# Designing an antibody against an Alcaligenes faecalis lipoprotein

The target is a J517_1871 family lipoprotein from Alcaligenes faecalis: MRIFGALVVTAALSGCASPLDDMLNNRYAEVVPVAPSADIVGTWTGTAGPYLMTIQINADGRGVSCWSFLEKNALGSTKYSNGRLYFQDGASYELKRSGDKLLGDSGYTGAKVVVFVPDGNLIEASPYCKNNMS

The starting antibody Fv, numbered sequentially along each chain: VH: EVQLVQSGGDLVQPGGSLRLSCAVSGFTISSYAMTWVRQAPGRGLEWVSLIIPGDITSYADSVKGRFTISRDNSKNTLYLQMNSLRVEDTAVYYCARDLFRFLLQGAFAYWGQGTLVTVSS VL: DIQMTQSPSALSASVGDRVTITCQASQDISDLLNWYQQKPGKAPKLLIYDADTLHTGVPSRFSGGGSGTDFTFTISSLQPEDIATYYCHQVTPRSITFGQGTKVELK

Predicted complex (target, then binder):
């Protein structure tokens, strides 16, 4: 689906993302996974606002995500392509290594960059995610 | 410009039911996380319930199974249905909105005026 | 659940004094801590979120700091309108809880 109209098209084309825009224009099925650099491959856990999120990024660019907040949990698939990790709901993070951490940036207004730590043993993951990602 | 106007507080007997309302203006209710927080007389703040975009709901253990948070997007109104009320549910109940659109920040920047619920025989 | 313990539970101070309130979380909550002000008969007012970020319109005499389990809230120069009860608050993957409150009074 294409966006038409001068006022709205300019804002959308500038790359100001929102959860609503990503939900309406969910392109996850169209993403072709691309192998990431070796320093991104692995299992990572971080806090995205109040959500605890664990991601597994495989060498082929495919992966798994798991979210926990209170008693609510969600498990899903991910695809990595060209510096971004895509989630099934249409959200994505631009990924960047910073020291021993992995930074995920949604670009959403108000959202902070997610700071992921290495979590290969799922120690930082929620109990649900540890049980369902291993 | 953001306003949250509460109603529905009352005196009820133990075991009774009550529905609180929080009519909002200046924003679209479905776009934000909304919460109920209560305060017993002379006591501190206690979180009660949360509803986030997508109508995913959560509850404090003390009210789980008895209270239901919901919203009606056509009326721009948040509700708290309280069933099987107990004396310890006596409190001023506040509705509040989260800071950012579409996110759960968990910082409640906009509050209703509060409404008193008294549970007494 | 994550318990939030404020200290002190009450204090008295003079106008112009520096006031400091602490909040200790029973578990690591990163920087996911808010501070609210509540005056008698009124709803809470958000002052600070993410431990140290002032909400829009909040006077600069208010500040916050800390991360992990130990947090501070400071009023650099107490004003008469700052007489209130102050609450810390956390929203994390594990729980949503408030501190018990700190009542600030004039001497």
């Amino acid at each position: 689906m294409r966006i038409f109209g001068a006022l709205v098209v300019t804002a959308a084309l500038s790359g100001c993302a929102s959860p609503l825009d990503d939900m309406l224009n969910n392109r996850y099925a169209e993403v072709v996974p691309v192998a990431p650099s070796a320093d991104i491959v692995g299992t990572w856990t971080g806090t995205a606002g109040p959500y605890l999120m664990t991601i597994q990024i495989n060498a082929d660019g495919r992966g798994v995500s798991c979210w926990s907040f209170l008693e609510k949990n969600a498990l899903g698939s991910t695809k990595y392509s060209n510096g971004r990790l895509y989630f099934q709901d249409g959200a994505s993070y631009e990924l960047k290594r910073s020291g021993d951490k992995l930074l995920g940036d949604s670009g959403y207004t108000g959202a902070k960059v997610v700071v992921f730590v290495p979590d290969g043993n799922l120690i930082e993951a929620s109990p649900y995610c540890k049980n369902n990602m291993s | 410009e953001v306003q949250l106007v509460q109603s529905g507080g009352d005196l009820v007997q133990p075991g009774g039911s009550l529905r609180l309302s929080c009519a909002v203006s200046g924003f679209t209710i479905s776009s934000y996380a909304m919460t109920w927080v209560r305060q017993a007389p002379g006591r501190g703040l206690e979180w009660v319930s949360l509803i986030i975009p997508g109508d995913i709901t959560s509850y404090a253990d003390s009210v789980k199974g008895r209270f239901t948070i919901s919203r009606d997007n056509s009326k721009n109104t948040l509700y708290l249905q309280m069933n099987s009320l107990r004396v310890e549910d006596t409190a001023v109940y506040y509705c509040a909105r989260d800071l950012f659109r579409f996110l759960l920040q968990g910082a409640f920047a906009y509050w209703g005026q509060g409404t008193l619920v008294t549970v007494s025989s | 659940d994550i318990q939030m313990t404020q200290s002190p539970s009450a204090l008295s101070a003079s106008v112009g004094d520096r006031v400091t309130i602490t909040c200790q979380a029973s578990q690591d909550i990163s920087d996911l801590l808010n501070w609210y002000q509540q005056k008698p008969g009124k709803a809470p007012k958000l002052l600070i979120y993410d431990a140290d970020t002032l909400h829009t319109g909040v006077p600069s005499r208010f500040s916050g700091g800390g991360s992990g389990t130990d947090f501070t809230f400071t009023i650099s120069s107490l004003q008469p309108e700052d007489i209130a009860t102050y609450y810390c608050h956390q929203v994390t993957p594990r729980s949503i809880t408030f501190g018990q409150g700190t009542k600030v009074e004039l001497k």

All structures and effects described here are computed, not measured, and real binding may differ.

## Around the target's Pro50, Tyr51 and Phe69

Q: Light Val91 rests against the target's Pro50 and Phe69. What does Val91Tyr do?

A: It brings a large predicted loss, so the starting design remains the baseline. No reliable bound arrangement emerges. Valine probably fits closely between these nonpolar rings, in a space poorly suited to tyrosine's bulk and hydroxyl.

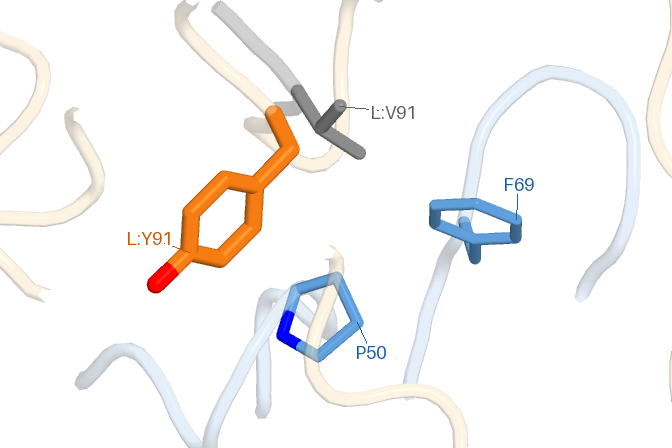
Light Val91Tyr near target Pro50 and Phe69, with the old side chain gray, the new one orange and target residues blue. The close-ups each come from a single predicted structure, whose polar contacts are dashed; only those that persist from model to model count as bonds in the text.

Q: Heavy Ile52 only grazes target Tyr51. How does Ile52Ala fare?

A: Predicted binding is essentially unchanged, and the baseline stays. Alanine also grazes Tyr51, while heavy Leu50 loses its packing against target Phe69. Isoleucine's extra carbons seem to contribute little.

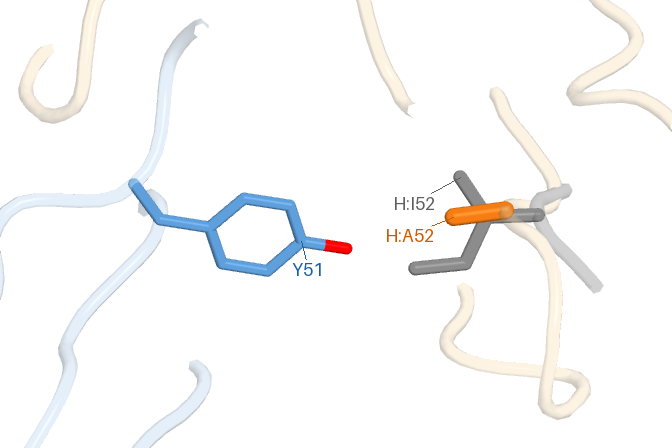
Heavy Ile52Ala beside target Tyr51.

Q: Heavy Leu104 packs against target Pro50, Tyr51 and Phe69. What follows from Leu104Pro?

A: The mutation is predicted to impair binding severely and is dropped. The complex can no longer be modelled with confidence. Proline lacks leucine's reach, and its ring restricts the backbone, which may also distort the loop.

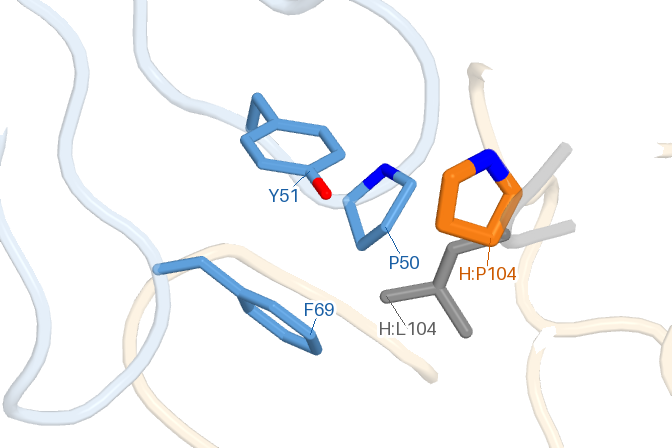
Heavy Leu104Pro with target Pro50, Tyr51 and Phe69.

Q: Nearby, heavy Phe102 lies on the target's Pro19 and Leu20. What about Phe102Asn?

A: This is a poorer predicted binder than the baseline. Asparagine keeps the contact with Pro19 but loses Leu20. A small polar amide is probably an inadequate cover for this hydrophobic stretch of helix.

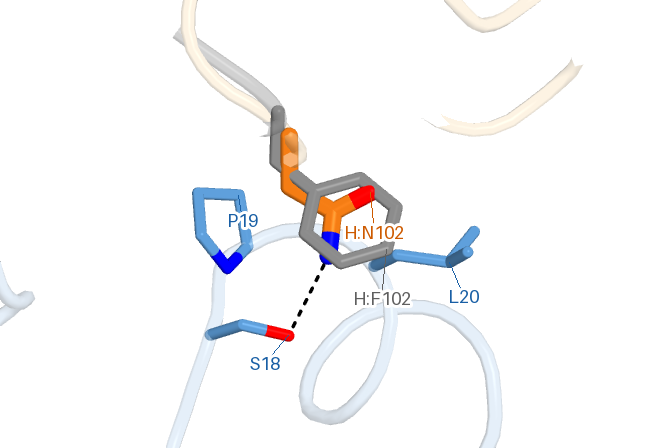
Heavy Phe102Asn next to target Ser18, Pro19 and Leu20.

Q: Back at light Val91, which contacts target Pro50 and Phe69, what is the effect of Val91Thr?

A: The predicted effect is strongly negative, so valine stays. Again, no dependable placement is found. Threonine has nearly valine's shape but swaps a methyl for a hydroxyl. Together with the tyrosine result, this suggests that small size is not enough: the side chain should also be nonpolar.

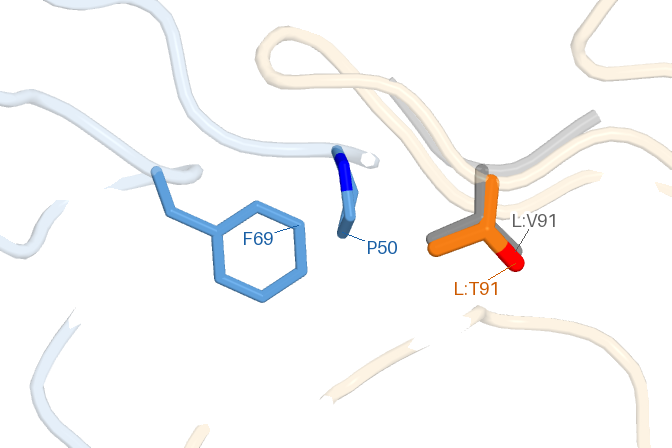
Light Val91Thr with target Pro50 and Phe69.

## The flanks near target Lys72, Gly110 and Lys112

Q: Heavy Ser58 brushes target Leu70, Glu71 and Lys72. What happens with Ser58Gly?

A: The step gives a predicted loss and is set aside. Glycine still brushes Leu70 and Glu71, but heavy Thr57 loses its backbone hydrogen bond to Lys72. Heavy Ile52 now packs on target Tyr51, and heavy Lys64 forms a salt bridge with Glu71, apparently without compensating. Glycine's flexibility may loosen this segment.

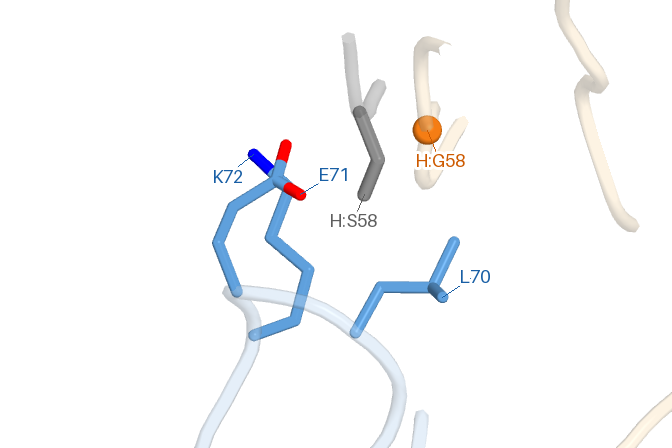
Heavy Ser58Gly alongside target Leu70, Glu71 and Lys72.

Q: Heavy Phe100 sits against target Gly110. Where does Phe100Leu lead?

A: It is predicted to improve binding and becomes the new baseline. Leucine keeps the Gly110 contact, while heavy Leu103 trades its own packing on Gly110 for target Pro19. The smaller side chain may let the loop settle more comfortably against the target.

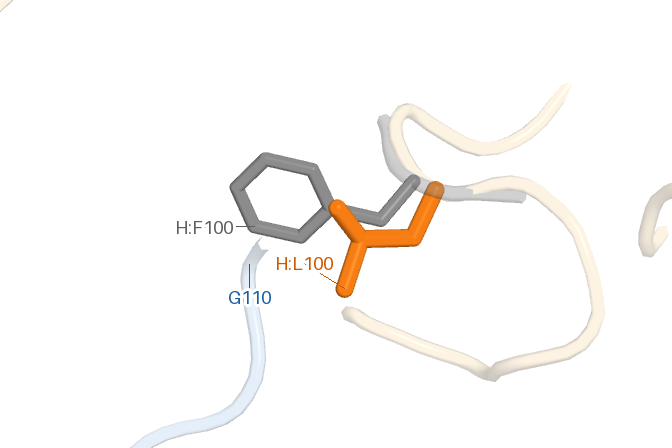
Heavy Phe100Leu at target Gly110.

Q: Light Asp50 packs against target Lys112 and forms a salt bridge with it. How does Asp50Ser compare?

A: The predicted effect is negative, and aspartate is retained. Serine makes only glancing contact with Lys112. Being short and neutral, it cannot pair with the lysine's positive charge, which likely explains the loss.

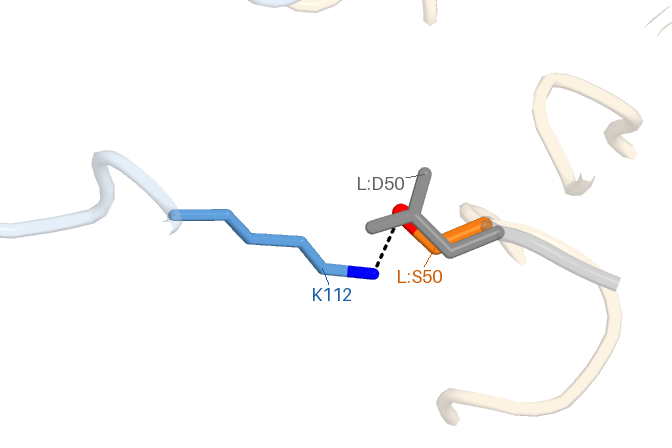
Light Asp50Ser facing target Lys112.

## Along the target's Pro50 and Leu70 loops

Q: Light Ser95 makes marginal contact with target Leu70. What does Ser95Lys change?

A: The result is a poorer predicted binder, so the baseline holds. Lysine is just as marginal against Leu70, and the contacts offer no clear explanation.

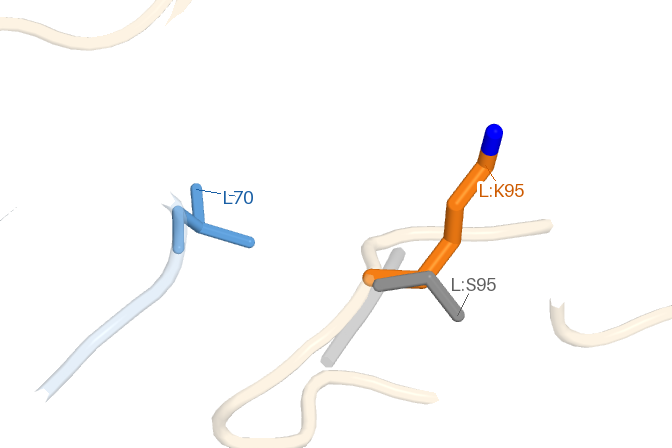
Light Ser95Lys near target Leu70.

Q: In the current baseline, light Leu32 skims target Thr47, Gly49 and Pro50. And with Leu32Thr?

A: The predicted effect is neutral, and the mutation is not carried forward. Threonine has no consistent target contact, and light Asp50 loses its packing on target Lys112, though not the salt bridge. Position 32 appears to be peripheral.

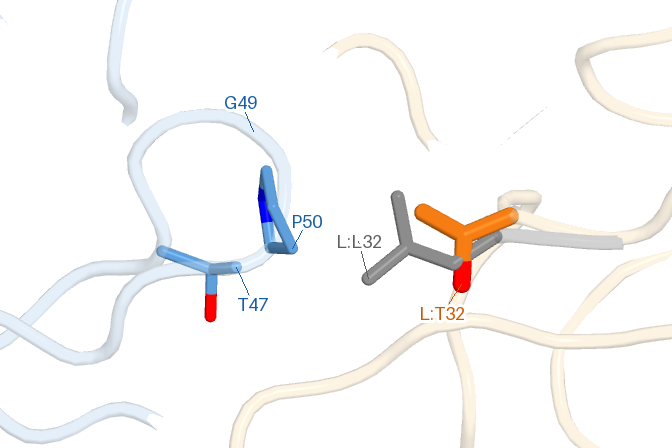
Light Leu32Thr with target Thr47, Gly49 and Pro50.

Q: Light Arg94 has only a faint contact with target Leu70. What comes of Arg94Pro?

A: A large predicted loss keeps the baseline in place. The antibody has no trustworthy position on the target. So faint a contact hardly accounts for this. More likely, proline disrupts the loop backbone next to light Pro93, which hydrogen-bonds to the backbone of Leu70.

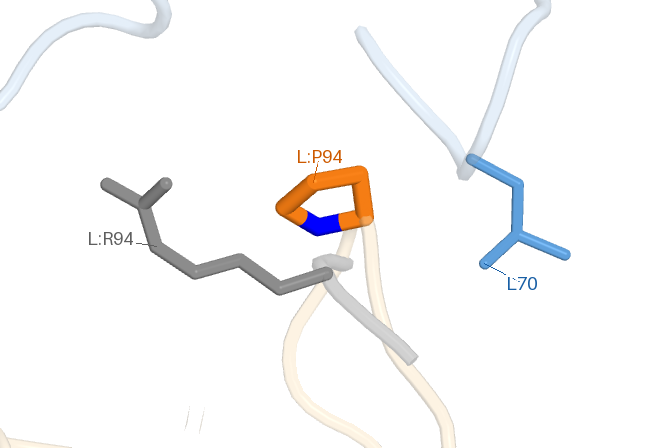
Light Arg94Pro beside target Leu70.

Q: Heavy Leu104 still spans target Pro50, Tyr51 and Phe69. How does Leu104Thr do?

A: It is predicted to impair binding, so leucine remains. Threonine packs on Pro50 and Tyr51 and adds a hydrogen bond to Tyr51, but loses Phe69. As with proline, the replacement is shorter than leucine, suggesting that hydrophobic reach matters more here than an added polar bond.

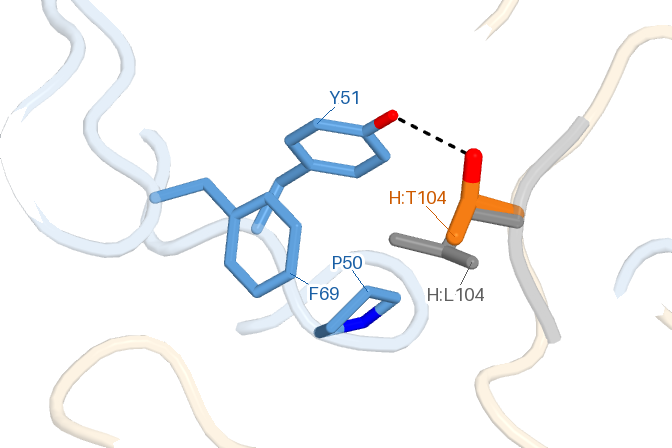
Heavy Leu104Thr among target Pro50, Tyr51 and Phe69.

Q: Light Pro93 packs on target Pro50, Tyr51 and Leu52, and shares a backbone hydrogen bond with Leu70. What does Pro93Tyr bring?

A: The step yields a large predicted gain and joins heavy Phe100Leu in the baseline. Tyrosine keeps the Leu70 bond and adds a backbone-to-backbone bond with Pro50. It packs on target Leu52, Ser68 and Ser126, giving up the Pro50 and Tyr51 packing. Unlike proline, tyrosine has a backbone NH to donate, so the gain plausibly combines that new bond with the ring's longer reach.

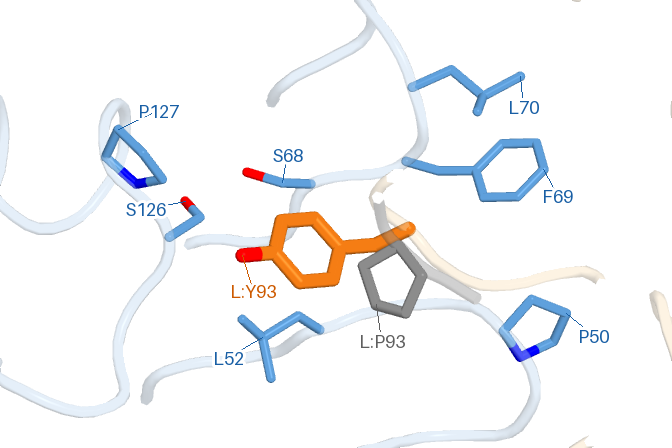
Light Pro93Tyr with target Pro50, Leu52, Ser68, Phe69, Leu70, Ser126 and Pro127.

Q: Next door, light Thr92 just brushes target Pro50, Phe69 and Leu70. What is the result of Thr92Leu?

A: This is a much poorer predicted binder, and threonine stays. Leucine packs on target Thr47 and Pro50, but the antibody shifts on the target. The added bulk probably pushes the loop out of its favorable alignment.

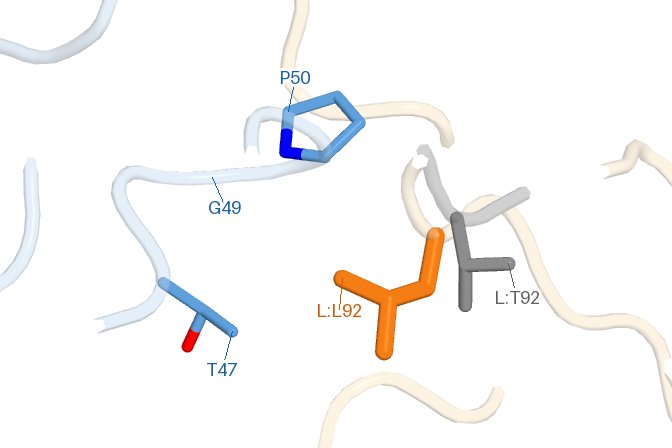
Light Thr92Leu near target Thr47, Gly49 and Pro50.

## The whole interface

The best design carries heavy Phe100Leu and light Pro93Tyr. It is a far better predicted binder than the start, with a confidently modelled interface.

Its sequence is: VH: EVQLVQSGGDLVQPGGSLRLSCAVSGFTISSYAMTWVRQAPGRGLEWVSLIIPGDITSYADSVKGRFTISRDNSKNTLYLQMNSLRVEDTAVYYCARDLLRFLLQGAFAYWGQGTLVTVSS VL: DIQMTQSPSALSASVGDRVTITCQASQDISDLLNWYQQKPGKAPKLLIYDADTLHTGVPSRFSGGGSGTDFTFTISSLQPEDIATYYCHQVTYRSITFGQGTKVELK

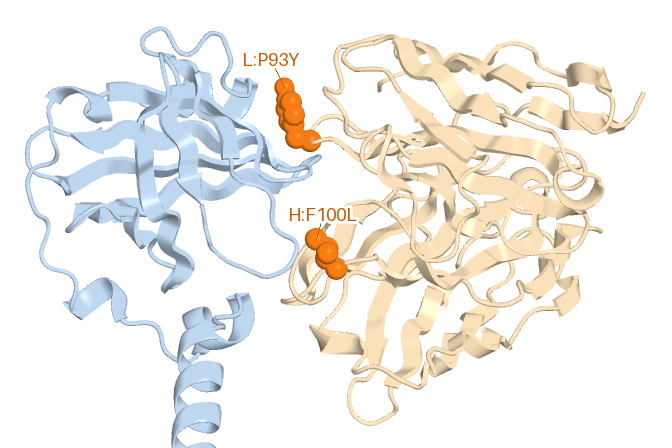
The final complex, with the target pale blue, the antibody pale orange and the side chains that differ from the start as orange spheres.

The predictions favor a hydrophobic center, with compact, nonpolar light Val91 and longer heavy Leu104 covering the target's Pro50 and Phe69. Beside them, they favor light Tyr93, whose backbone bonds to target Pro50 and Leu70 while its ring extends across Leu52, Ser68 and Ser126. On the flanks, they prefer a large hydrophobic side chain at heavy 102 for target Pro19 and Leu20, leucine over phenylalanine at heavy 100 for target Gly110, and an acidic residue at light 50, which joins light Asp31 in pairing with target Lys112.

The predictions disfavor polar replacements at light 91 and heavy 102 or 104, proline at heavy 104 or light 94, and extra bulk at light 91 or 92. Glycine at heavy 58 and lysine at light 95 are also best avoided. Heavy 52 and light 32 appear to tolerate smaller residues, but slight target contact does not by itself make a position safe to change.